The target was a bacterial archease domain-containing protein. The site was a patch where helices and loops met beside a strand, mixing hydrophobic side chains, charged groups and exposed backbone. The binder was a 63-residue minibinder that laid two helices across it. Every structure here was a model, and each rise, fall or tie in binding was a computed estimate, never a measurement.

Target sequence: MRSPKRSGFRSIAHTADVGFKLYGETLADIFVQGAHALYGMMVDRRRLRALESRMVAVDAPDREALLIAWLNHLLYLFDTTGFLGKQIDILDLSDVNLGARMQGEKLDPERHDLKTGVKAATYHKLAVRQTQAGWEATVIFDL

Starting binder sequence: SEEYLRRREELEKKIAELKAALKFLEEWLPKAEKSGNPKFIRYFREKMRYYEDQLRALEEKLQ

A model of the two together, with the target as the first chain:
Amino acid sequence: MRSPKRSGFRSIAHTADVGFKLYGETLADIFVQGAHALYGMMVDRRRLRALESRMVAVDAPDREALLIAWLNHLLYLFDTTGFLGKQIDILDLSDVNLGARMQGEKLDPERHDLKTGVKAATYHKLAVRQTQAGWEATVIFDL
Amino acid sequence: SEEYLRRREELEKKIAELKAALKFLEEWLPKAEKSGNPKFIRYFREKMRYYEDQLRALEEKLQ
């Protein structure tokens, strides 16, 4: 006689999410600070050099989606080439388009220590808003 | 239809992106293993698994 199948649930070990509040005088500052936060989770940014340049363009339906598309595109660049951005210059920005020049270098195991891996920037609690002091945003990354 | 062709093109683009990421990660995994750094090894193994699962799911949609 087979033992009956037990019913139940259990918690699943889950990667801790990491959230940031981003702020700056302009909307472009939000995108720059988002990139700094992302790369700063991954490596010690003081160890990065601005050795090579890349042009990046992303599009999205609105400002919040644009921030997520931007951050996930930066993850894509890292996951496909090892590129880590040191300096970010926003060249074009609207609510739905972003063009940037990024200067940085590829991951080097002898000079860089990987701190944590990042799976994605998420829509969880995502917000981008204008304030009297400028701009602020909240973003949560899935690790 | 135009919507069908756009959706198919988006899927193919995403599949190409996943393949590029896997190619990079496959090239780096031996370097991570040689380094002996558990954070590098864990990162590349977990990312490879993640992208392999995503690629399989998207390729099934394309069929």

On the binder's first helix, Glu17 rested on target Tyr76, Phe24 covered the target stretch from Asp79 to Gly82, and Trp28 lay against target Leu107 and Pro109. On the second, Phe40, Tyr43 and Phe44 shared a hydrophobic surface made by target Phe78, Leu107, Pro109 and Leu114. Binder Tyr43, Lys47 and Tyr51 all offered polar groups to target Asp79.

Trial 1 combined Y43F and L55I, and predicted affinity was essentially unchanged. Without its hydroxyl, binder residue 43 lost the hydrogen bond to target Asp79, but the ring stayed against Phe78, Leu114 and Gly117 and picked up Thr116. Position 55 had no steady contact as leucine or isoleucine. Elsewhere, binder Tyr50 reached target Lys119 and binder Phe40 left target Leu107. Neither mutation was kept.

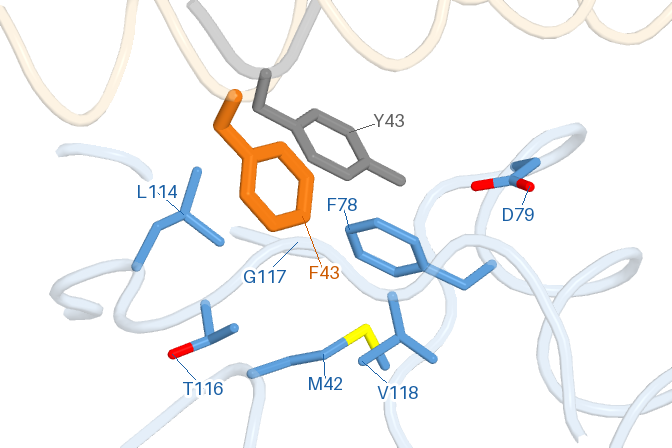
Y43F near target Phe78, Asp79, Leu114 and Thr116, with the old side chain in gray, the new one in orange and target residues in blue. Dashes in these pictures mark polar contacts in a single prediction; only those that persist from model to model count as bonds in the text.

In trial 2, K47Y, computed binding went down. Binder Lys47 had formed a salt bridge with target Asp79 and a hydrogen bond to the backbone of Val118. Tyrosine has neither the charge nor the flexibility of lysine, which probably mattered, although the mutant could not be placed reliably enough to read its contacts.

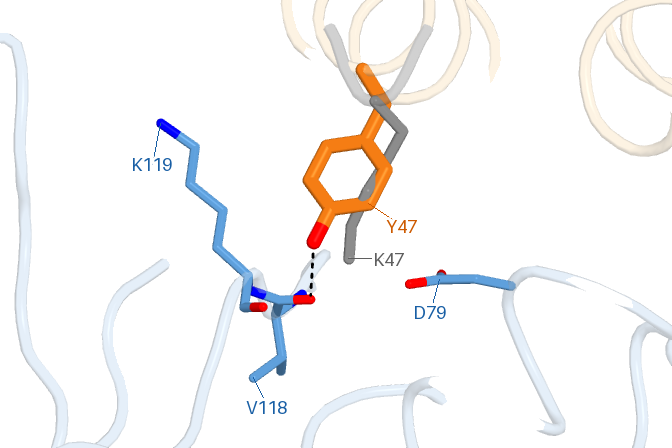
K47Y beside target Asp79, Val118 and Lys119.

Trial 3, F24Y, left predicted affinity about level. The ring on the binder's first helix still covered target Asp79 through Gly82, and the added hydroxyl hydrogen-bonded to the Gly82 backbone. A hydroxyl gives up water to make such a bond, so the exchange may have been roughly even. The starting design stayed in place.

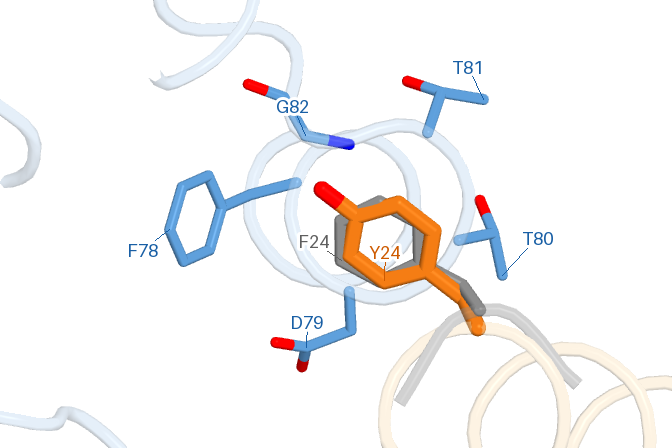
F24Y against the target stretch from Phe78 to Gly82.

Trial 4 tested Y43F alone, and computed binding again held steady. As in trial 1, the binder traded its hydroxyl's bond to target Asp79 for packing on Thr116, and binder Tyr50 met target Lys119. The hydroxyl appeared dispensable in this background, but removing it brought no advantage and the mutation was set aside.

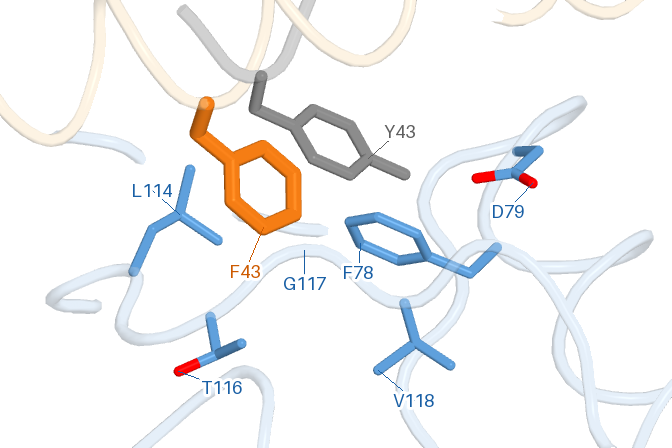
Y43F among target Phe78, Asp79, Leu114, Thr116 and Gly117.

With A20I in trial 5, predicted affinity was much higher. Alanine, on the binder's first helix, had only grazed target Thr80, whereas isoleucine packed against it. Binder Glu17 also gained a hydrogen bond involving backbone with target Tyr76, and binder Tyr50 touched target Lys119. The larger, branched side chain most likely filled a gap and helped seat the helix. This became the best design so far, and the next trials were built on it.

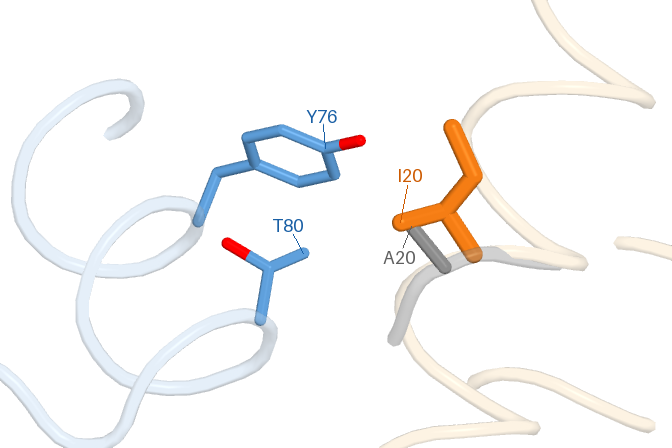
A20I next to target Tyr76 and Thr80.

Trial 6 paired F44E with K47I, and computed binding fell sharply. Binder Phe44 had leaned on target Leu107, while Lys47 had tied together target Asp79 and Val118. The pair would put a carboxylate by a hydrophobic side chain and a hydrocarbon by a carboxylate. Either mismatch could have been responsible, and the model gave no dependable placement.

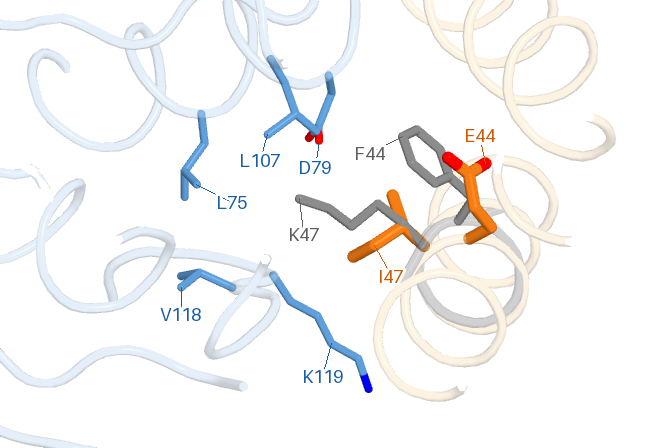
F44E and K47I with target Leu75, Asp79, Leu107, Val118 and Lys119.

Y43F returned in trial 7, now alongside Ile20, and predicted affinity was lower than for the best design so far. The local exchange was the familiar one, with the hydrogen bond to target Asp79 lost and packing on Thr116 gained, and binder Ala21 also met Asp79. These contacts did not explain why a previously neutral mutation now carried a cost. Tyr43 was retained.

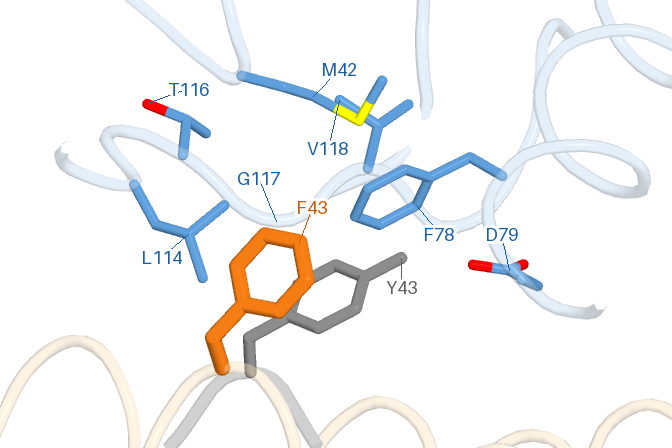
Y43F with target Met42, Phe78, Asp79, Leu114 and Thr116.

Trial 8 introduced A21H and Y43I, and computed binding dropped a long way. Binder His21 pressed on target Tyr76, Asp79 and Thr80, which alanine had only brushed. Ile43 reached target Leu114, Thr116 and Gly117 but lost both Phe78 and the bond to Asp79. Binder Glu17 lost its hydrogen bond to Tyr76, though binder Lys39 gained one to the backbone of target Lys115. Crowding at 21 or the missing ring at 43 could each have outweighed the new contacts.

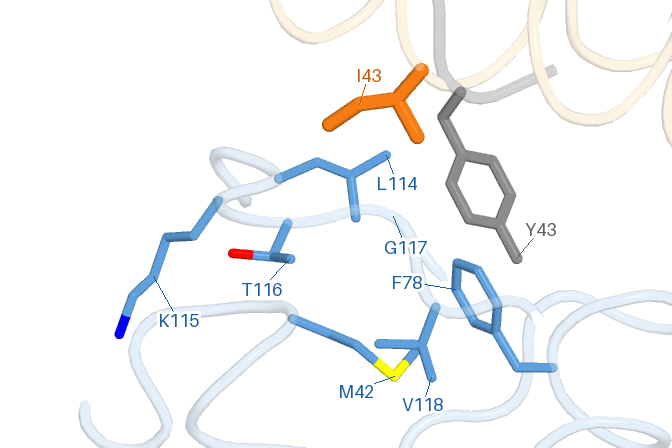
Y43I amid target Phe78, Leu114, Lys115, Thr116 and Gly117.

For trial 9, with I20M, L25A and Y50H, predicted affinity was lower. Binder Met20 still lay on target Thr80, but Ala25 gave up leucine's faint contact with target Asp79, and His50 did not hold target Lys119 as tyrosine had. The hydrogen bond between binder Glu17 and target Tyr76 also went, as did the packing of binder Lys47 on Asp79. Several small losses may have added up, with no single mutation clearly to blame.

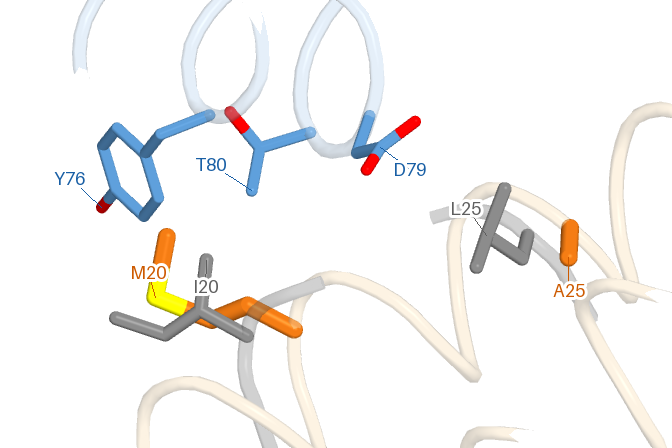
I20M and L25A near target Tyr76, Asp79 and Thr80.

Trial 10, F24H with K39E, sent computed binding steeply down. Histidine put a smaller, more polar ring where binder Phe24 had covered target Asp79 through Gly82. Glutamate reversed the charge of a second-helix residue that had just skimmed target Leu114 and Lys115. The model could not settle on a trustworthy arrangement, so the contribution of each remained unknown.

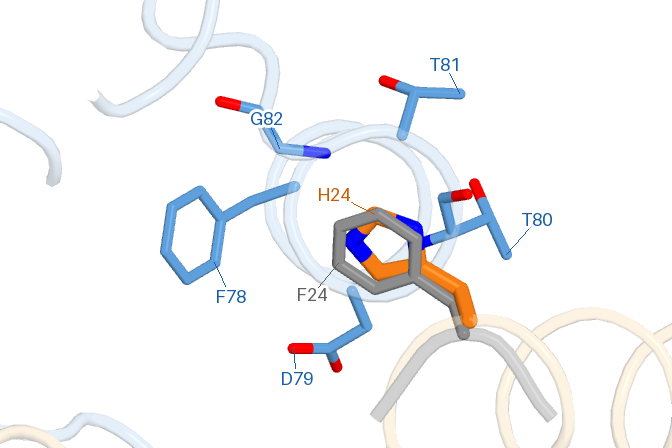
F24H beside target Asp79, Thr80, Thr81 and Gly82.

In trial 11, F24L and F40E together made predicted affinity far lower. Both removed an aromatic ring from the binder, and again the complex was too uncertain to interpret. Phe40 had lain on target Leu107, Pro109 and Leu114, a plausibly poor setting for a carboxylate, while leucine at 24 offered less surface to the stretch around target Thr80.

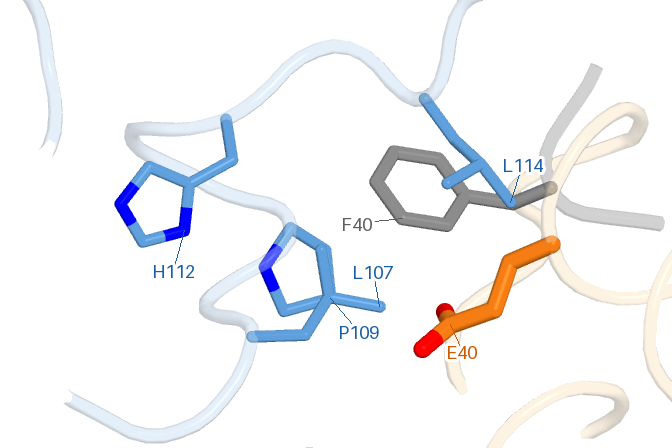
F40E facing target Leu107, Pro109, His112 and Leu114.

Trial 12 brought in E17D and F24M, with no appreciable change in computed binding. Binder Asp17 preserved glutamate's packing and hydrogen bond with target Tyr76, while Met24 held only target Thr80. The neighbors rearranged: binder Ile20 left Thr80, Trp28 moved from target Pro109 to Gly82, and Leu25 and Lys39 met target Asp79 and Leu114, respectively. That repacking may have compensated for the missing ring. Neither mutation was carried forward.

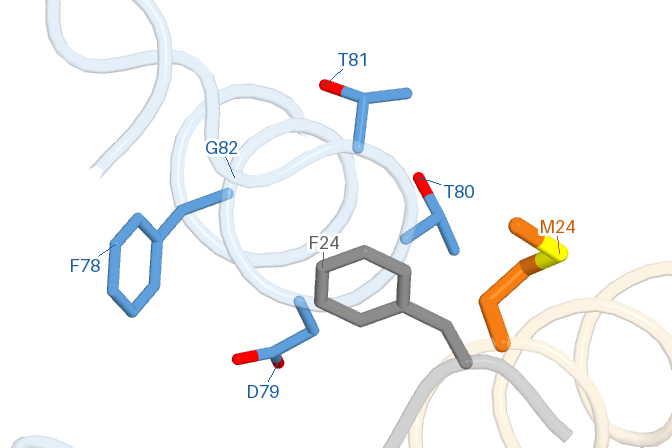
F24M over the target stretch from Phe78 to Gly82.

Trial 13 combined F40H and Y43F, and predicted affinity was higher. Binder His40 kept target Pro109 and Leu114, left Leu107 and reached Glu110, a reasonable neighbor for a polar ring. Phe43 again lost the bond to target Asp79 but now spread across Met42, Phe78 and the loop from Leu114 to Gly117. Binder Phe44 added target Leu114 as well. Since Y43F alone had lowered computed binding in this background, the gain presumably needed His40, either in itself or by letting Phe43 sit differently. Both joined Ile20 in the best design so far.

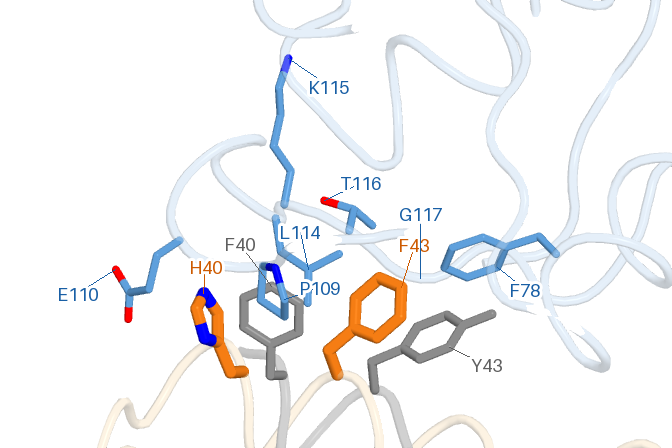
F40H and Y43F with target Phe78, Pro109, Glu110 and the loop from Leu114 to Gly117.

Computed binding went down with K47R in trial 14. Binder Arg47 kept the salt bridge to target Asp79 and the hydrogen bond to the Val118 backbone, but lost the packing that lysine now made on Phe78 and Asp79. Positive charge was apparently not enough, and the broad guanidinium group may have fitted less snugly than lysine's slender tip.

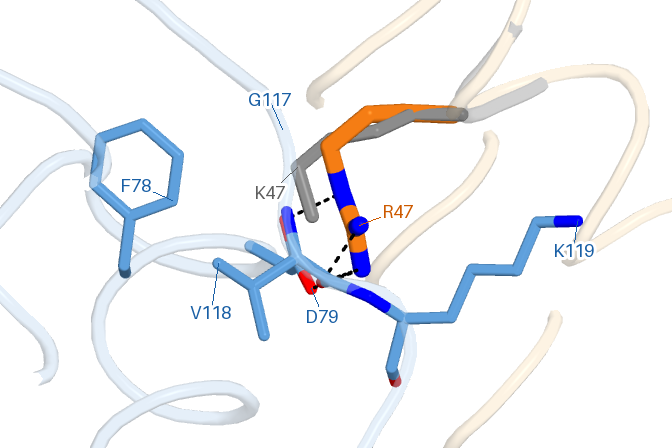
K47R between target Phe78, Asp79 and Val118.

Trial 15 made E17T, F24K and K47R, and predicted affinity was much lower. Binder Thr17 stayed on target Tyr76, Lys24 touched only target Thr80, and Arg47 behaved as before. A new hydrogen bond from binder His40 to the backbone of target Leu114 did not offset the loss. The drop exceeded that for K47R alone, implicating one or both first-helix mutations. Methionine had been tolerated at 24 with equally narrow contact, so any cost there may have come from the charge.

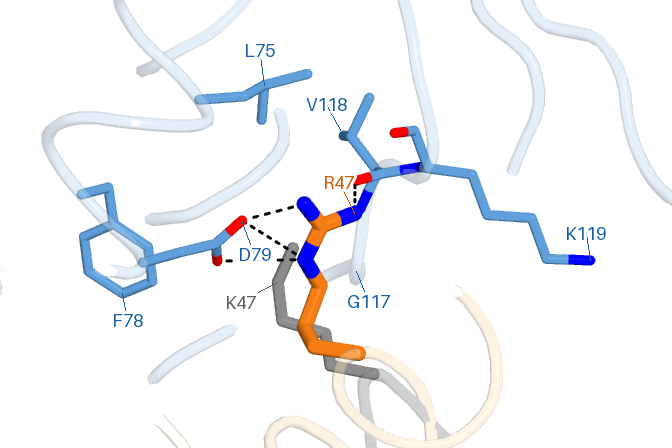
K47R with target Leu75, Phe78, Asp79, Val118 and Lys119.

Trial 16 was the single mutation F44Y, and computed binding fell heavily. Binder Phe44 had packed against target Leu107 and Leu114, and the mutant yielded no credible bound geometry. Only a hydroxyl had been added, which suggested that these leucines left it no room or no hydrogen-bonding partner.

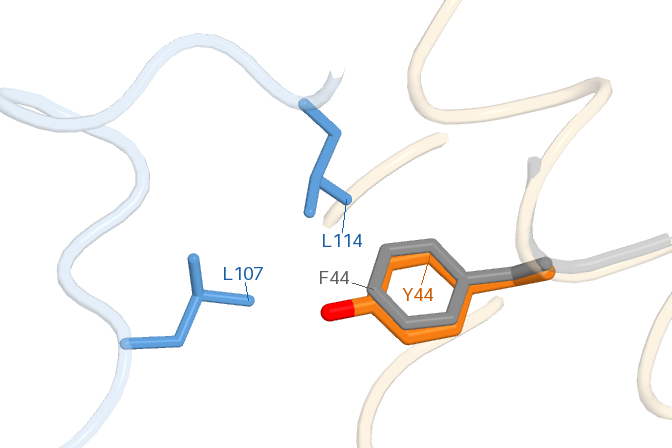
F44Y beside target Leu107 and Leu114.

With E17Q, K39E and Y51F in trial 17, predicted affinity was far lower. Binder Gln17 still rested on target Tyr76. Lys39, however, had formed a salt bridge with target Asp113 in the best design so far, and glutamate broke it. Phe51 stayed against target Asp79 but could no longer hydrogen-bond to it. The lost polar links were the likeliest causes, though the mutations were not tested separately.

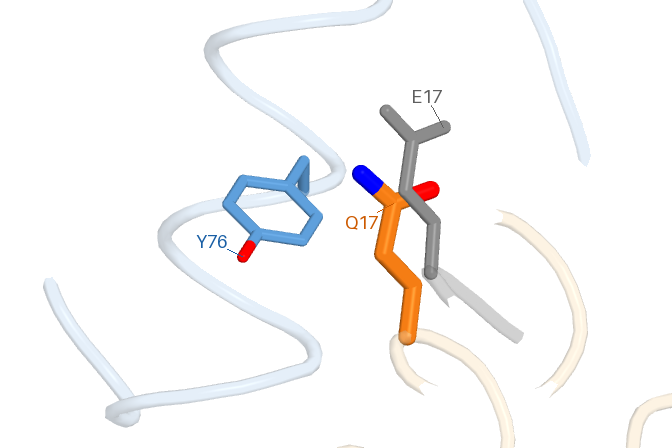
E17Q against target Tyr76.

Trial 18 paired E17D with K47R, and computed binding went down markedly. Arg47 again kept its polar bonds without lysine's packing, while the shorter binder Asp17 slipped off target Tyr76 and only grazed Thr80. The result was worse than for K47R alone, pointing to an added cost from E17D here. In trial 12 aspartate had held on to Tyr76, so the contact may have mattered more than which acid supplied it.

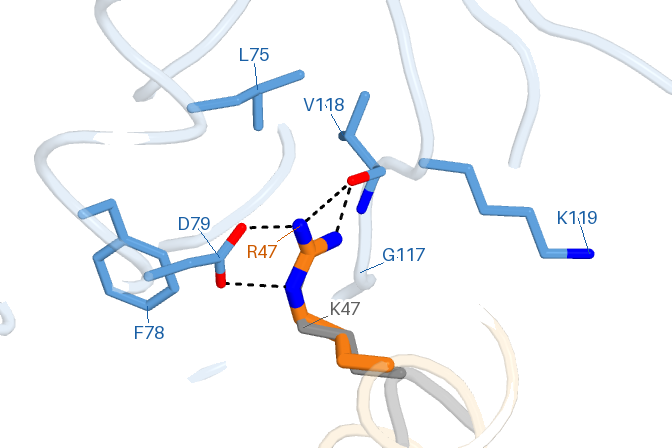
K47R near target Phe78, Asp79, Gly117 and Val118.

Trial 19 introduced K19R, F24Y and L55I, and predicted affinity was higher. Binder Tyr24 covered target Asp79 through Gly82 and now hydrogen-bonded to the backbone of both Thr81 and Gly82. Positions 19 and 55 made no steady target contact before or after. Tyr24 was the most visible explanation, but F24Y alone had been neutral in the starting design, and indirect effects of the other two could not be excluded. All three were kept.

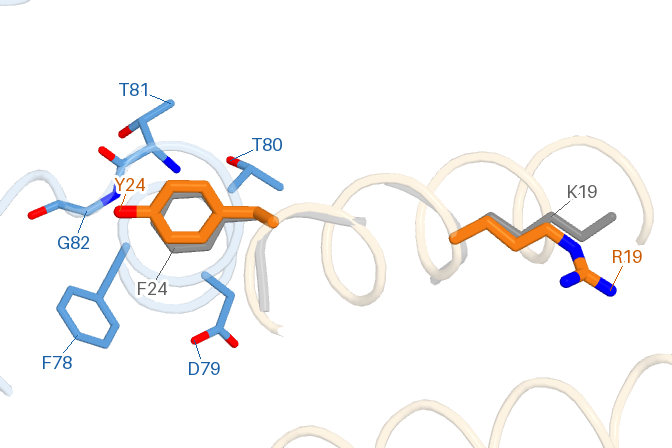
F24Y and K19R, with the target stretch from Phe78 to Gly82.

That design was the best overall. It carried K19R, A20I, F24Y, F40H, Y43F and L55I, its interface was modelled with confidence, and its predicted affinity was much higher than that of the starting design.

Final binder sequence: SEEYLRRREELEKKIAELRIALKYLEEWLPKAEKSGNPKHIRFFREKMRYYEDQIRALEEKLQ

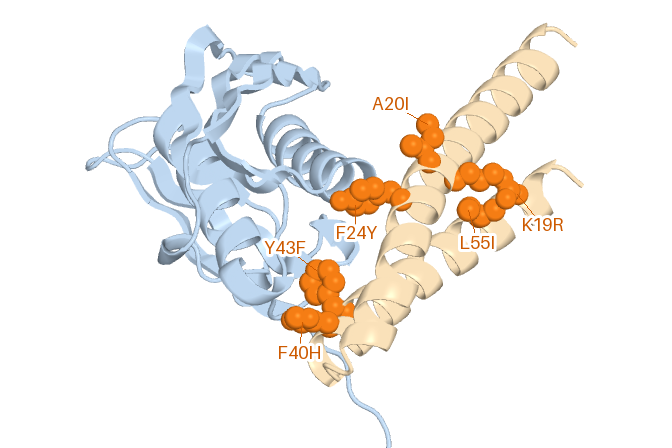
The whole final complex, with the target in pale blue, the binder in pale orange and the side chains that differ from the start as orange spheres.

On the binder's first helix, the predictions favored a branched hydrophobic residue at 20 against target Thr80, isoleucine being the only mutation to raise computed binding on its own. They also favored a side chain at 17 that stayed on target Tyr76, and a ring at 24 across target Asp79 to Gly82, in the best case a tyrosine bonding to the backbone, although methionine was tolerated. Binder Trp28 lay on target Leu107 and Pro109 in the best design but was never varied.

On the second helix, the predictions favored His40 together with Phe43 against the target's Pro109 to Gly117 region, and an unmodified Phe44 on target Leu107 and Leu114. Target Asp79 was best served by binder Lys47, which also reached the Val118 backbone, with binder Tyr51 hydrogen-bonding alongside. The clearest things to avoid were tyrosine at 44 and tyrosine or arginine at 47. Glutamate at 39, 40 or 44, histidine at 21, histidine, leucine or lysine at 24, isoleucine at 43 or 47, and phenylalanine at 51 appeared only in combinations with much lower predicted affinity, which made them suspect without establishing the cost of any one.